Designing a minibinder against UgpC

The target is the sn-glycerol-3-phosphate import ATP-binding protein UgpC, from Alphaproteobacteria.

Target sequence: MNFLKGKVKVNGSAGFEGPNGVKLPLASAPANSDGRPAVYGVRPEHFTIADDGAEAEIVVVEPTGSETQVFAKLGGEQVVAVFRERHQFNPGDRIRLKPDPSAVHLFDEATGKRL

Starting binder sequence: GYVSLREYVRIFRRAFERLLAEELREQGLSRREYARRIRAAIRQFYAKGRREGKITPEEAREYAVYGVNAVLY

Modelled complex:
């Protein structure tokens, strides 16, 4: 699971502001949580490539048989994404990674408890 | 001296994937007992890294929490 520090941002709808202000999707937010410090958890298999995704720079590409592991910088932080589809990824490429909002976990920054 | 947090997390994942997670699943533990054993083992791993000067005290505390959450959720 990838962990990104940031805060909940509610502006009409739920969202997350990650490192360096990167915007990440959130399906729902706890009541009265706007501005709450939190940790954004997303598993490598729960990313897609989408036009509305966050910009990420590929650092390493590791083929593992039927899957490809991509290590990328997202908001200046390293994340791991895994894809089963054939993609032509190269180090230095810029891609748009979108976490599946329904598969995201939020954790309280101070306690680590799931929100 | 300290090692990079990235390298220390790789050591944890390798050890965890091979030894700890498989052994605990095979023991037929209740969900509550599994969670308790996982928390204890992960906290001990990162506490050892702190004691040996491999990672900082802040890194050990923070990444024990991340490790537990990554396994349980």
């Amino acid at each position: 699971m990838n962990f990104l520090k940031g805060k909940v941002k509610v502006n009409g709808s739920a969202g997350f502001e990650g490192p360096n202000g990167v915007k990440l999707p959130l399906a729902s937010a706890p009541a009265n949580s706007d501005g709450r410090p939190a940790v954004y958890g997303v598993r490598p298999e729960h990313f897609t490539i989408a036009d509305d995704g966050a910009e990420a720079e590929i650092v390493v590409v590791e083929p593992t048989g039927s899957e490809t592991q991509v290590f990328a910088k997202l908001g200046g932080e390293q994340v791991v994404a895994v894809f089963r589809e054939r993609h032509q990824f190269n180090p230095g490429d810029r891609i748009r990674l979108k976490p599946d909002p329904s598969a995201v976990h939020l954790f309280d920054e101070a306690t680590g408890k799931r929100l | 001296g300290y090692v990079s947090l990235r390298e220390y997390v790789r050591i944890f994942r390798r050890a965890f994937e091979r030894l700890l997670a498989e052994e605990l699943r095979e023991q037929g533990l209740s969900r509550r007992e599994y969670a308790r054993r996982i928390r204890a083992a992960i906290r001990q791993f990162y506490a050892k890294g702190r004691r040996e000067g491999k990672i900082t005290p802040e890194e050990a505390r923070e990444y024990a929490v991340y490790g537990v959450n990554a396994v349980l959720y």

All structures and effects on binding described here are computed by a prediction model, not measured in a laboratory.

1. What does I55V do in a binder loop where Ile55 has no lasting contact with the target? Prediction: Computed binding goes up, and this variant becomes the current lead. Val55 makes no steady contact either, but the binder shifts. Its Arg18 hydrogen-bonds to the backbone of target Thr111, its Leu19 meets target Lys113, and its Glu26 pairs with target Arg114, while its Tyr73 loses a backbone hydrogen bond to target His105. The benefit seems indirect.

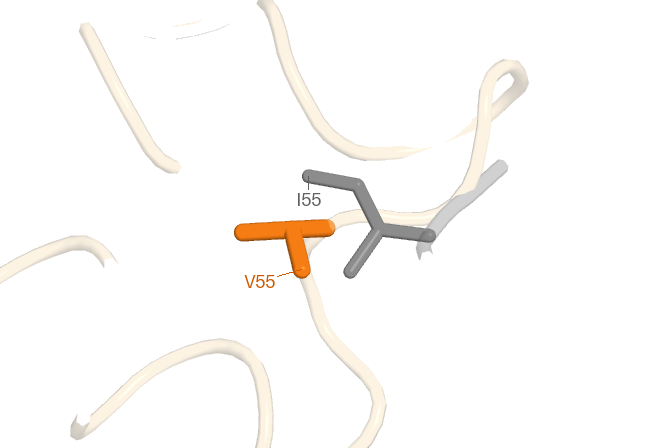
I55V, with the old side chain gray and the new one orange; target residues, blue in close-ups, are too distant to appear here. Each close-up shows one of several predicted models, with close polar atoms joined by dashes; the discussion ignores those that don't recur across predictions.

2. Binder Ser30, in a loop, and Ala35, in helix 2, lack steady target contacts. What follows from S30P/A35E? Prediction: Computed binding goes up sharply, and both substitutions join I55V in the current lead. Neither new residue engages the target. The contacts gained in trial 1 give way to a salt bridge from binder Glu23 to target Lys113 and a hydrogen bond from binder Gln44 to the backbone of target Met1. Binder Arg37 also nears the like-charged target Arg43. Proline may stiffen the loop, but neither substitution can be credited alone.

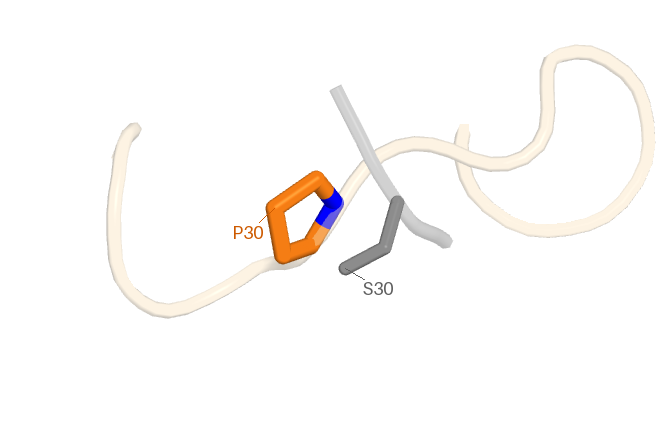
S30P, with no target residue near enough to draw.

3. In binder helix 3, Tyr66 rests against target Phe3 and Val39. Binder Asn69 touches target Phe3 and Phe107 and hydrogen-bonds to the backbone of target Gly112. How does Y66V/N69E fare? Prediction: It is a far poorer predicted binder, with no reliable placement on the target. Shrinking an aromatic side chain while adding charge probably suits this nonpolar patch badly.

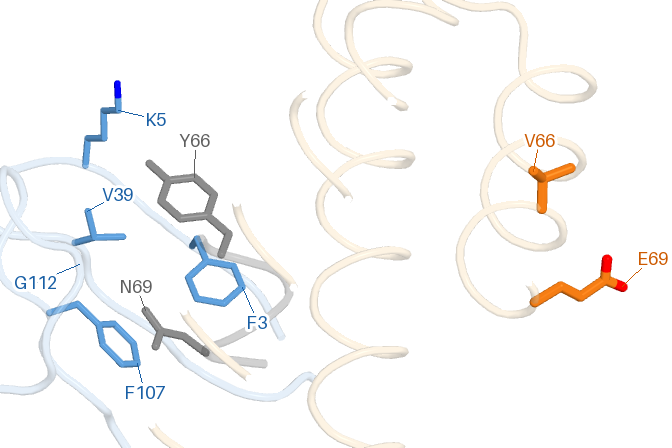
Y66V/N69E laid onto the earlier design's pose, with target Phe3, Lys5, Val39, Phe107 and Gly112.

4. What if the same binder residues, both against target Phe3, undergo Y66R/N69S? Prediction: Computed binding goes down steeply. The model cannot settle on a pose. Arginine may cover the nonpolar surface poorly, and serine may be too short to replace asparagine's hydrogen bond.

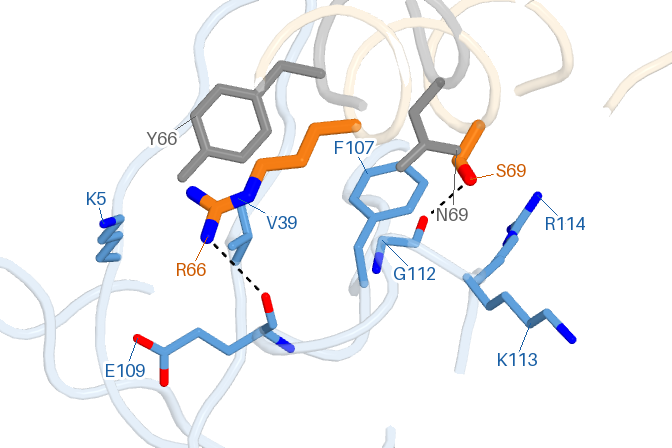
Y66R/N69S with target Lys5, Val39, Phe107, Glu109, Gly112, Lys113 and Arg114.

5. Binder Asn69 contacts both aromatic rings and backbone on the target. What does N69L do alone? Prediction: It is predicted to impair binding greatly. Leu69 still touches target Phe3 and Phe107, but its side chain cannot hydrogen-bond to target Gly112. The contacts gained in trial 2 also disappear, and binder Glu22 pairs with target Lys113. Since leucine is similar in size, asparagine's amide appears to be what matters.

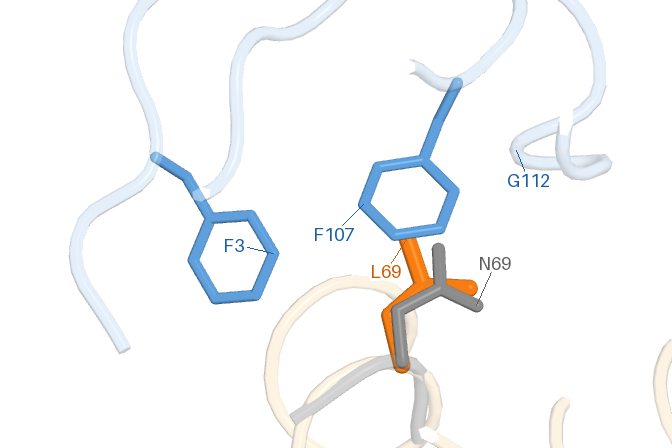
N69L with target Phe3, Phe107 and Gly112.

6. Binder Glu62, in helix 3, forms a salt bridge with target Lys5. The binder's terminal Tyr73 lies against target His105, Phe107 and Arg114, with a backbone hydrogen bond to that histidine in the current lead. What comes of E62D/Y73F? Prediction: Computed binding goes down markedly. The shorter Asp62 only grazes target Lys5. Phe73 keeps the ring contacts, while its backbone bond moves to target Arg43. This trial alone cannot apportion the loss.

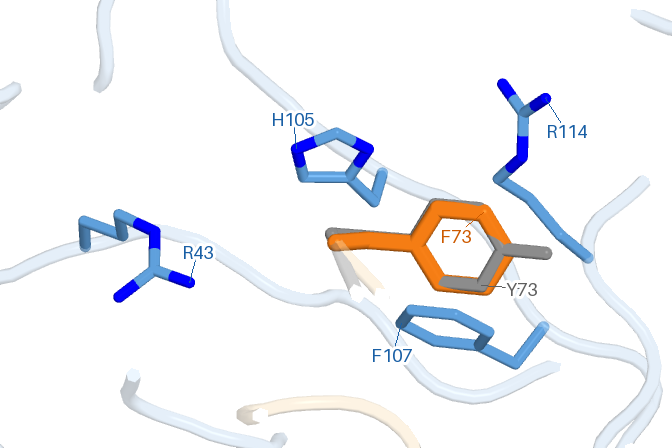
Y73F with target Arg43, His105, Phe107 and Arg114.

7. How does Y73F fare by itself, removing the hydroxyl from the ring beside target His105, Phe107 and Arg114? Prediction: Computed binding is about unchanged, and the current lead keeps Tyr73. Phe73 preserves the packing and the backbone bond to target His105. The hydroxyl looks dispensable, which points to E62D and its lost salt bridge as the likely problem in trial 6.

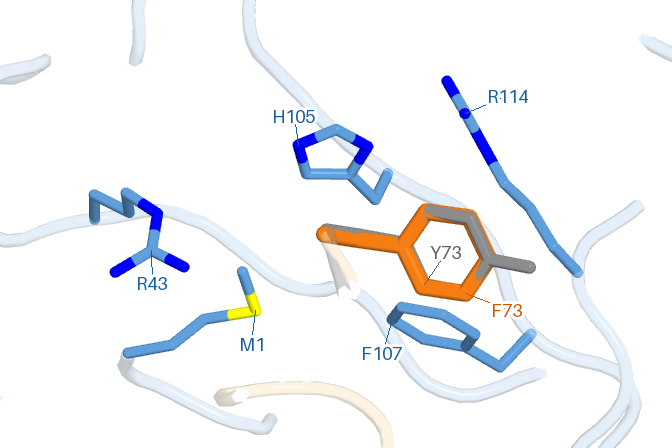
Y73F with target Met1, Arg43, His105, Phe107 and Arg114.

8. Binder Leu5, in helix 1, has no regular target partner. What is the effect of L5Y? Prediction: The variant is a much poorer predicted binder. Tyr5 finds no partner either. The binder's Arg18 and Leu19 contacts from trial 1 return, and those gained in trial 2 vanish. The larger ring may disturb the arrangement of the helices, though no direct contact explains the loss.

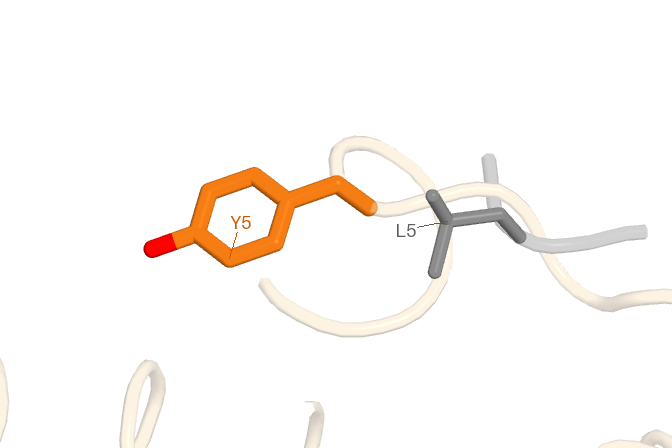
L5Y, with the old binder laid onto the new pose and no target residue close enough to show.

9. Neither binder Glu22, in helix 1, nor Val55, in a loop, steadily touches the target. What happens with E22R/V55I? Prediction: Computed binding goes down a long way. Both positions stay unengaged, but the trial 2 contacts are lost. Arginine might be repelled by target Lys113, or restoring isoleucine might undo the earlier gain; the two effects are not separated.

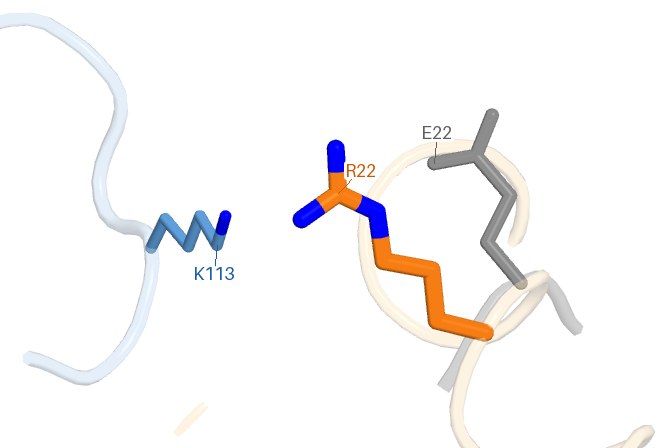
E22R with target Lys113, the old binder laid onto the new pose.

10. What does Y73T do where the binder's ring meets target His105, Phe107 and Arg114? Prediction: It is predicted to impair binding severely. No trustworthy pose emerges. Because phenylalanine is tolerated, the likely cause is that small, branched threonine cannot cover the surface a ring does.

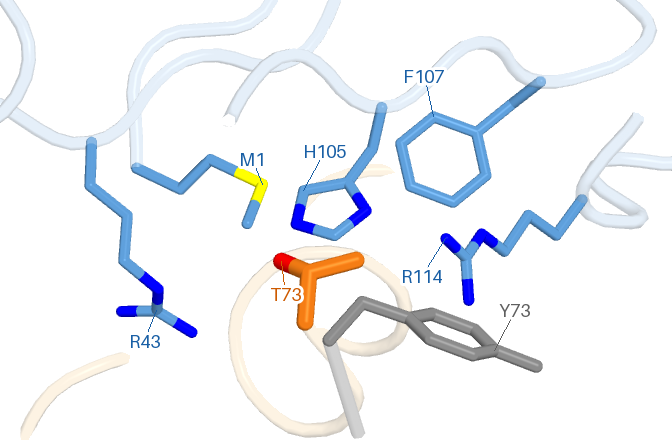
Y73T laid onto the earlier design's pose, with target Met1, Arg43, His105, Phe107 and Arg114.

11. Binder Glu62 pairs with target Lys5, and binder Asn69 bonds to target Gly112. How does E62M/N69L compare with the current lead? Prediction: It is a far poorer predicted binder, and its placement is uncertain. Neither nonpolar replacement can supply the original polar interaction. N69L is already damaging alone, so methionine's share is unknown.

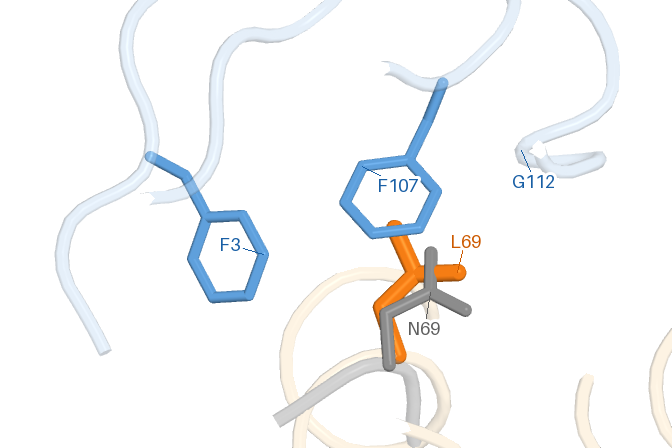
N69L with target Phe3, Phe107 and Gly112.

12. In binder helix 3, Arg61 has no steady target contact, while Ala70 touches target Phe3 and hydrogen-bonds through its backbone to target Arg43. What does R61E/A70D bring? Prediction: Computed binding goes down. Asp70 keeps those contacts and adds a salt bridge to target Arg43 and a hydrogen bond to the backbone of target Met1. However, the trial 2 contacts go, including binder Gln44's bond to that same methionine. Local gains may cost interactions elsewhere, although Glu61 could also contribute.

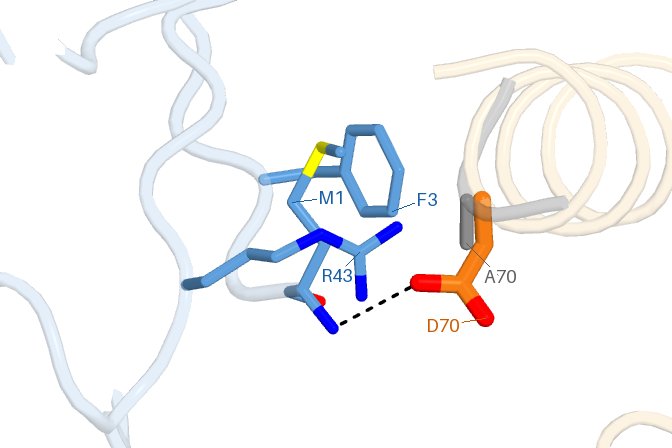
A70D with target Met1, Phe3 and Arg43.

13. Binder Gln44, in helix 2, bonds to the backbone of target Met1, and binder Ala70 sits against target Phe3. What results from Q44F/A70G? Prediction: The pair is predicted to impair binding heavily. Phe44 makes no lasting target contact. Gly70 retains the backbone bond to target Arg43 but loses the packing, and binder Glu23 parts from target Lys113. Any of these losses may matter, and glycine may also loosen the helix.

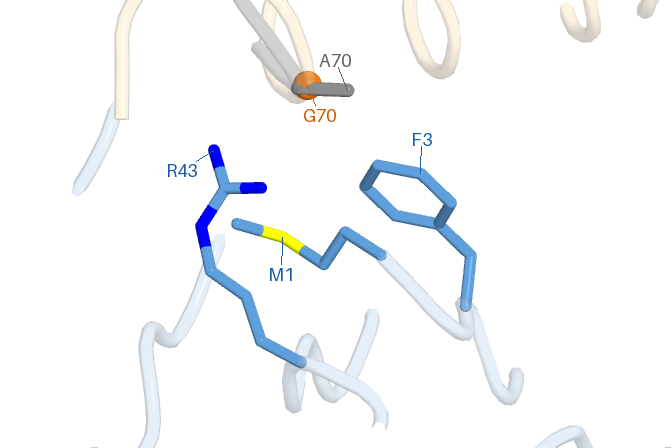
A70G with target Met1, Phe3 and Arg43.

14. Binder Glu33, in helix 2, and Lys54, in a loop, have no steady target partners. What does reversing their charges with E33R/K54E do? Prediction: Computed binding stays about level, and the current lead is retained. Neither new residue engages the target, so these positions probably face solvent.

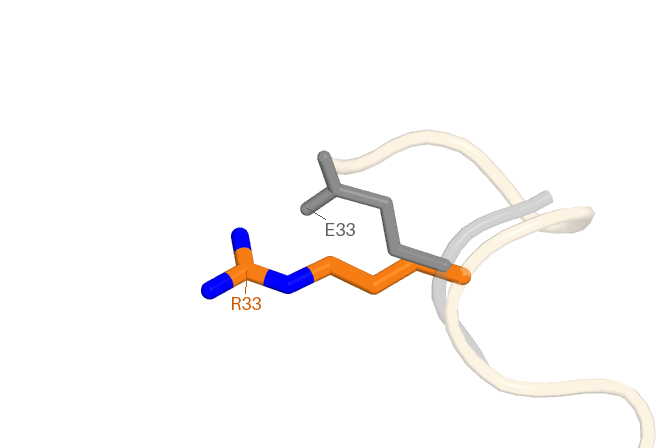
E33R, with no target residue within drawing range.

15. Binder Arg37, in helix 2, lies near the positive target Arg43, and binder Tyr73 covers target His105, Phe107 and Arg114. What about R37Q/Y73N? Prediction: This is a poorer predicted binder. Gln37 removes the like-charge encounter without forming a contact. Asn73 keeps the backbone bond and still touches target His105 and Phe107, but hydrogen-bonds to target Arg114 instead of lying against it. Losing the ring plausibly outweighs any relief of repulsion, though neither substitution is tested alone.

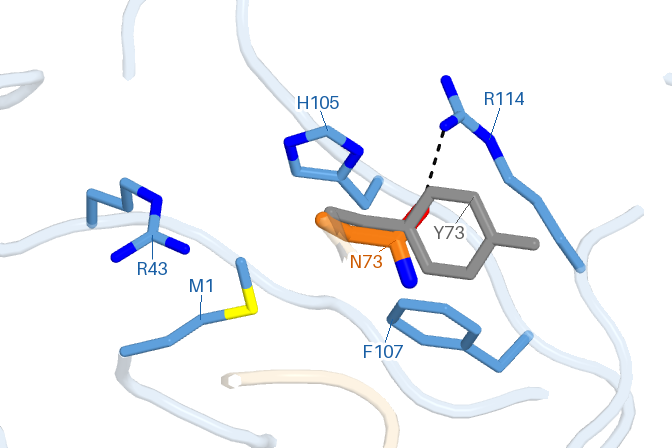
Y73N with target Met1, Arg43, His105, Phe107 and Arg114.

16. Binder Glu23 and Glu26, in helix 1, both form salt bridges with target Lys113. What does E23P/E26R do? Prediction: Computed binding goes down. Neither replacement holds a target contact. Binder Gln44 and Phe45 also leave target Met1 and Phe3, respectively, while binder Arg18 and Leu19 meet the target's Thr111 to Lys113 stretch. Lost charge pairing and a helix disturbed by proline are both plausible causes.

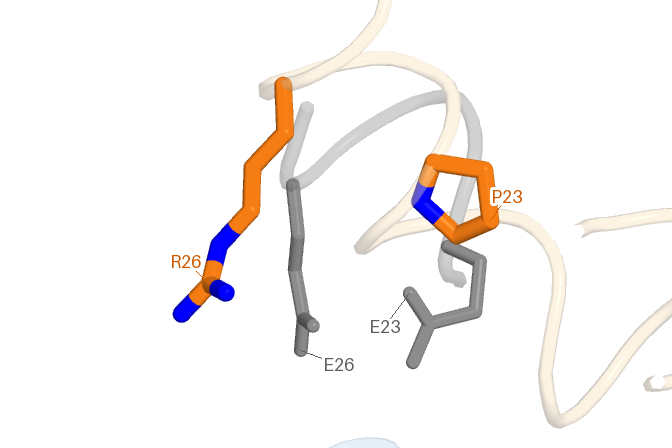
E23P/E26R, with the old binder laid onto the new pose and no target residue near enough to draw.

The best design overall comes from trial 2 and carries S30P/A35E/I55V. It is a far better predicted binder than the start, with a confidently modelled interface.

Final binder sequence: GYVSLREYVRIFRRAFERLLAEELREQGLPRREYERRIRAAIRQFYAKGRREGKVTPEEAREYAVYGVNAVLY

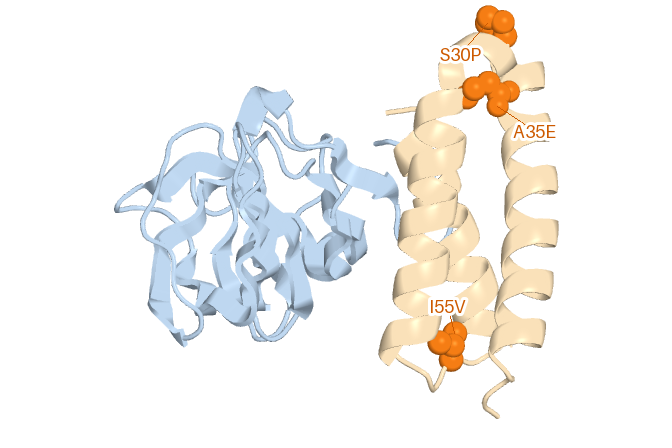
The whole final complex, with the target pale blue, the binder pale orange and side chains that differ from the start as orange spheres.

The predictions favor a binder that covers the target's strand residues Phe3, Val39, His105 and Phe107. On the binder, this means an aromatic ring at position 73, either tyrosine or phenylalanine, and asparagine at 69, which also bonds to the backbone of target Gly112. Aromatic Tyr66 and small Ala70 look worth keeping too, although they are changed only in paired substitutions.

Around this patch, the predictions favor binder Glu62, long enough to reach target Lys5, acidic binder Glu23 and Glu26 facing target Lys113, and binder Gln44 bonding to the backbone of target Met1. They also favor retaining binder Pro30, Glu35 and Val55 together, apparently for indirect reasons. They argue against removing the binder's interface rings, replacing its polar contacts with nonpolar side chains, or placing tyrosine at its position 5.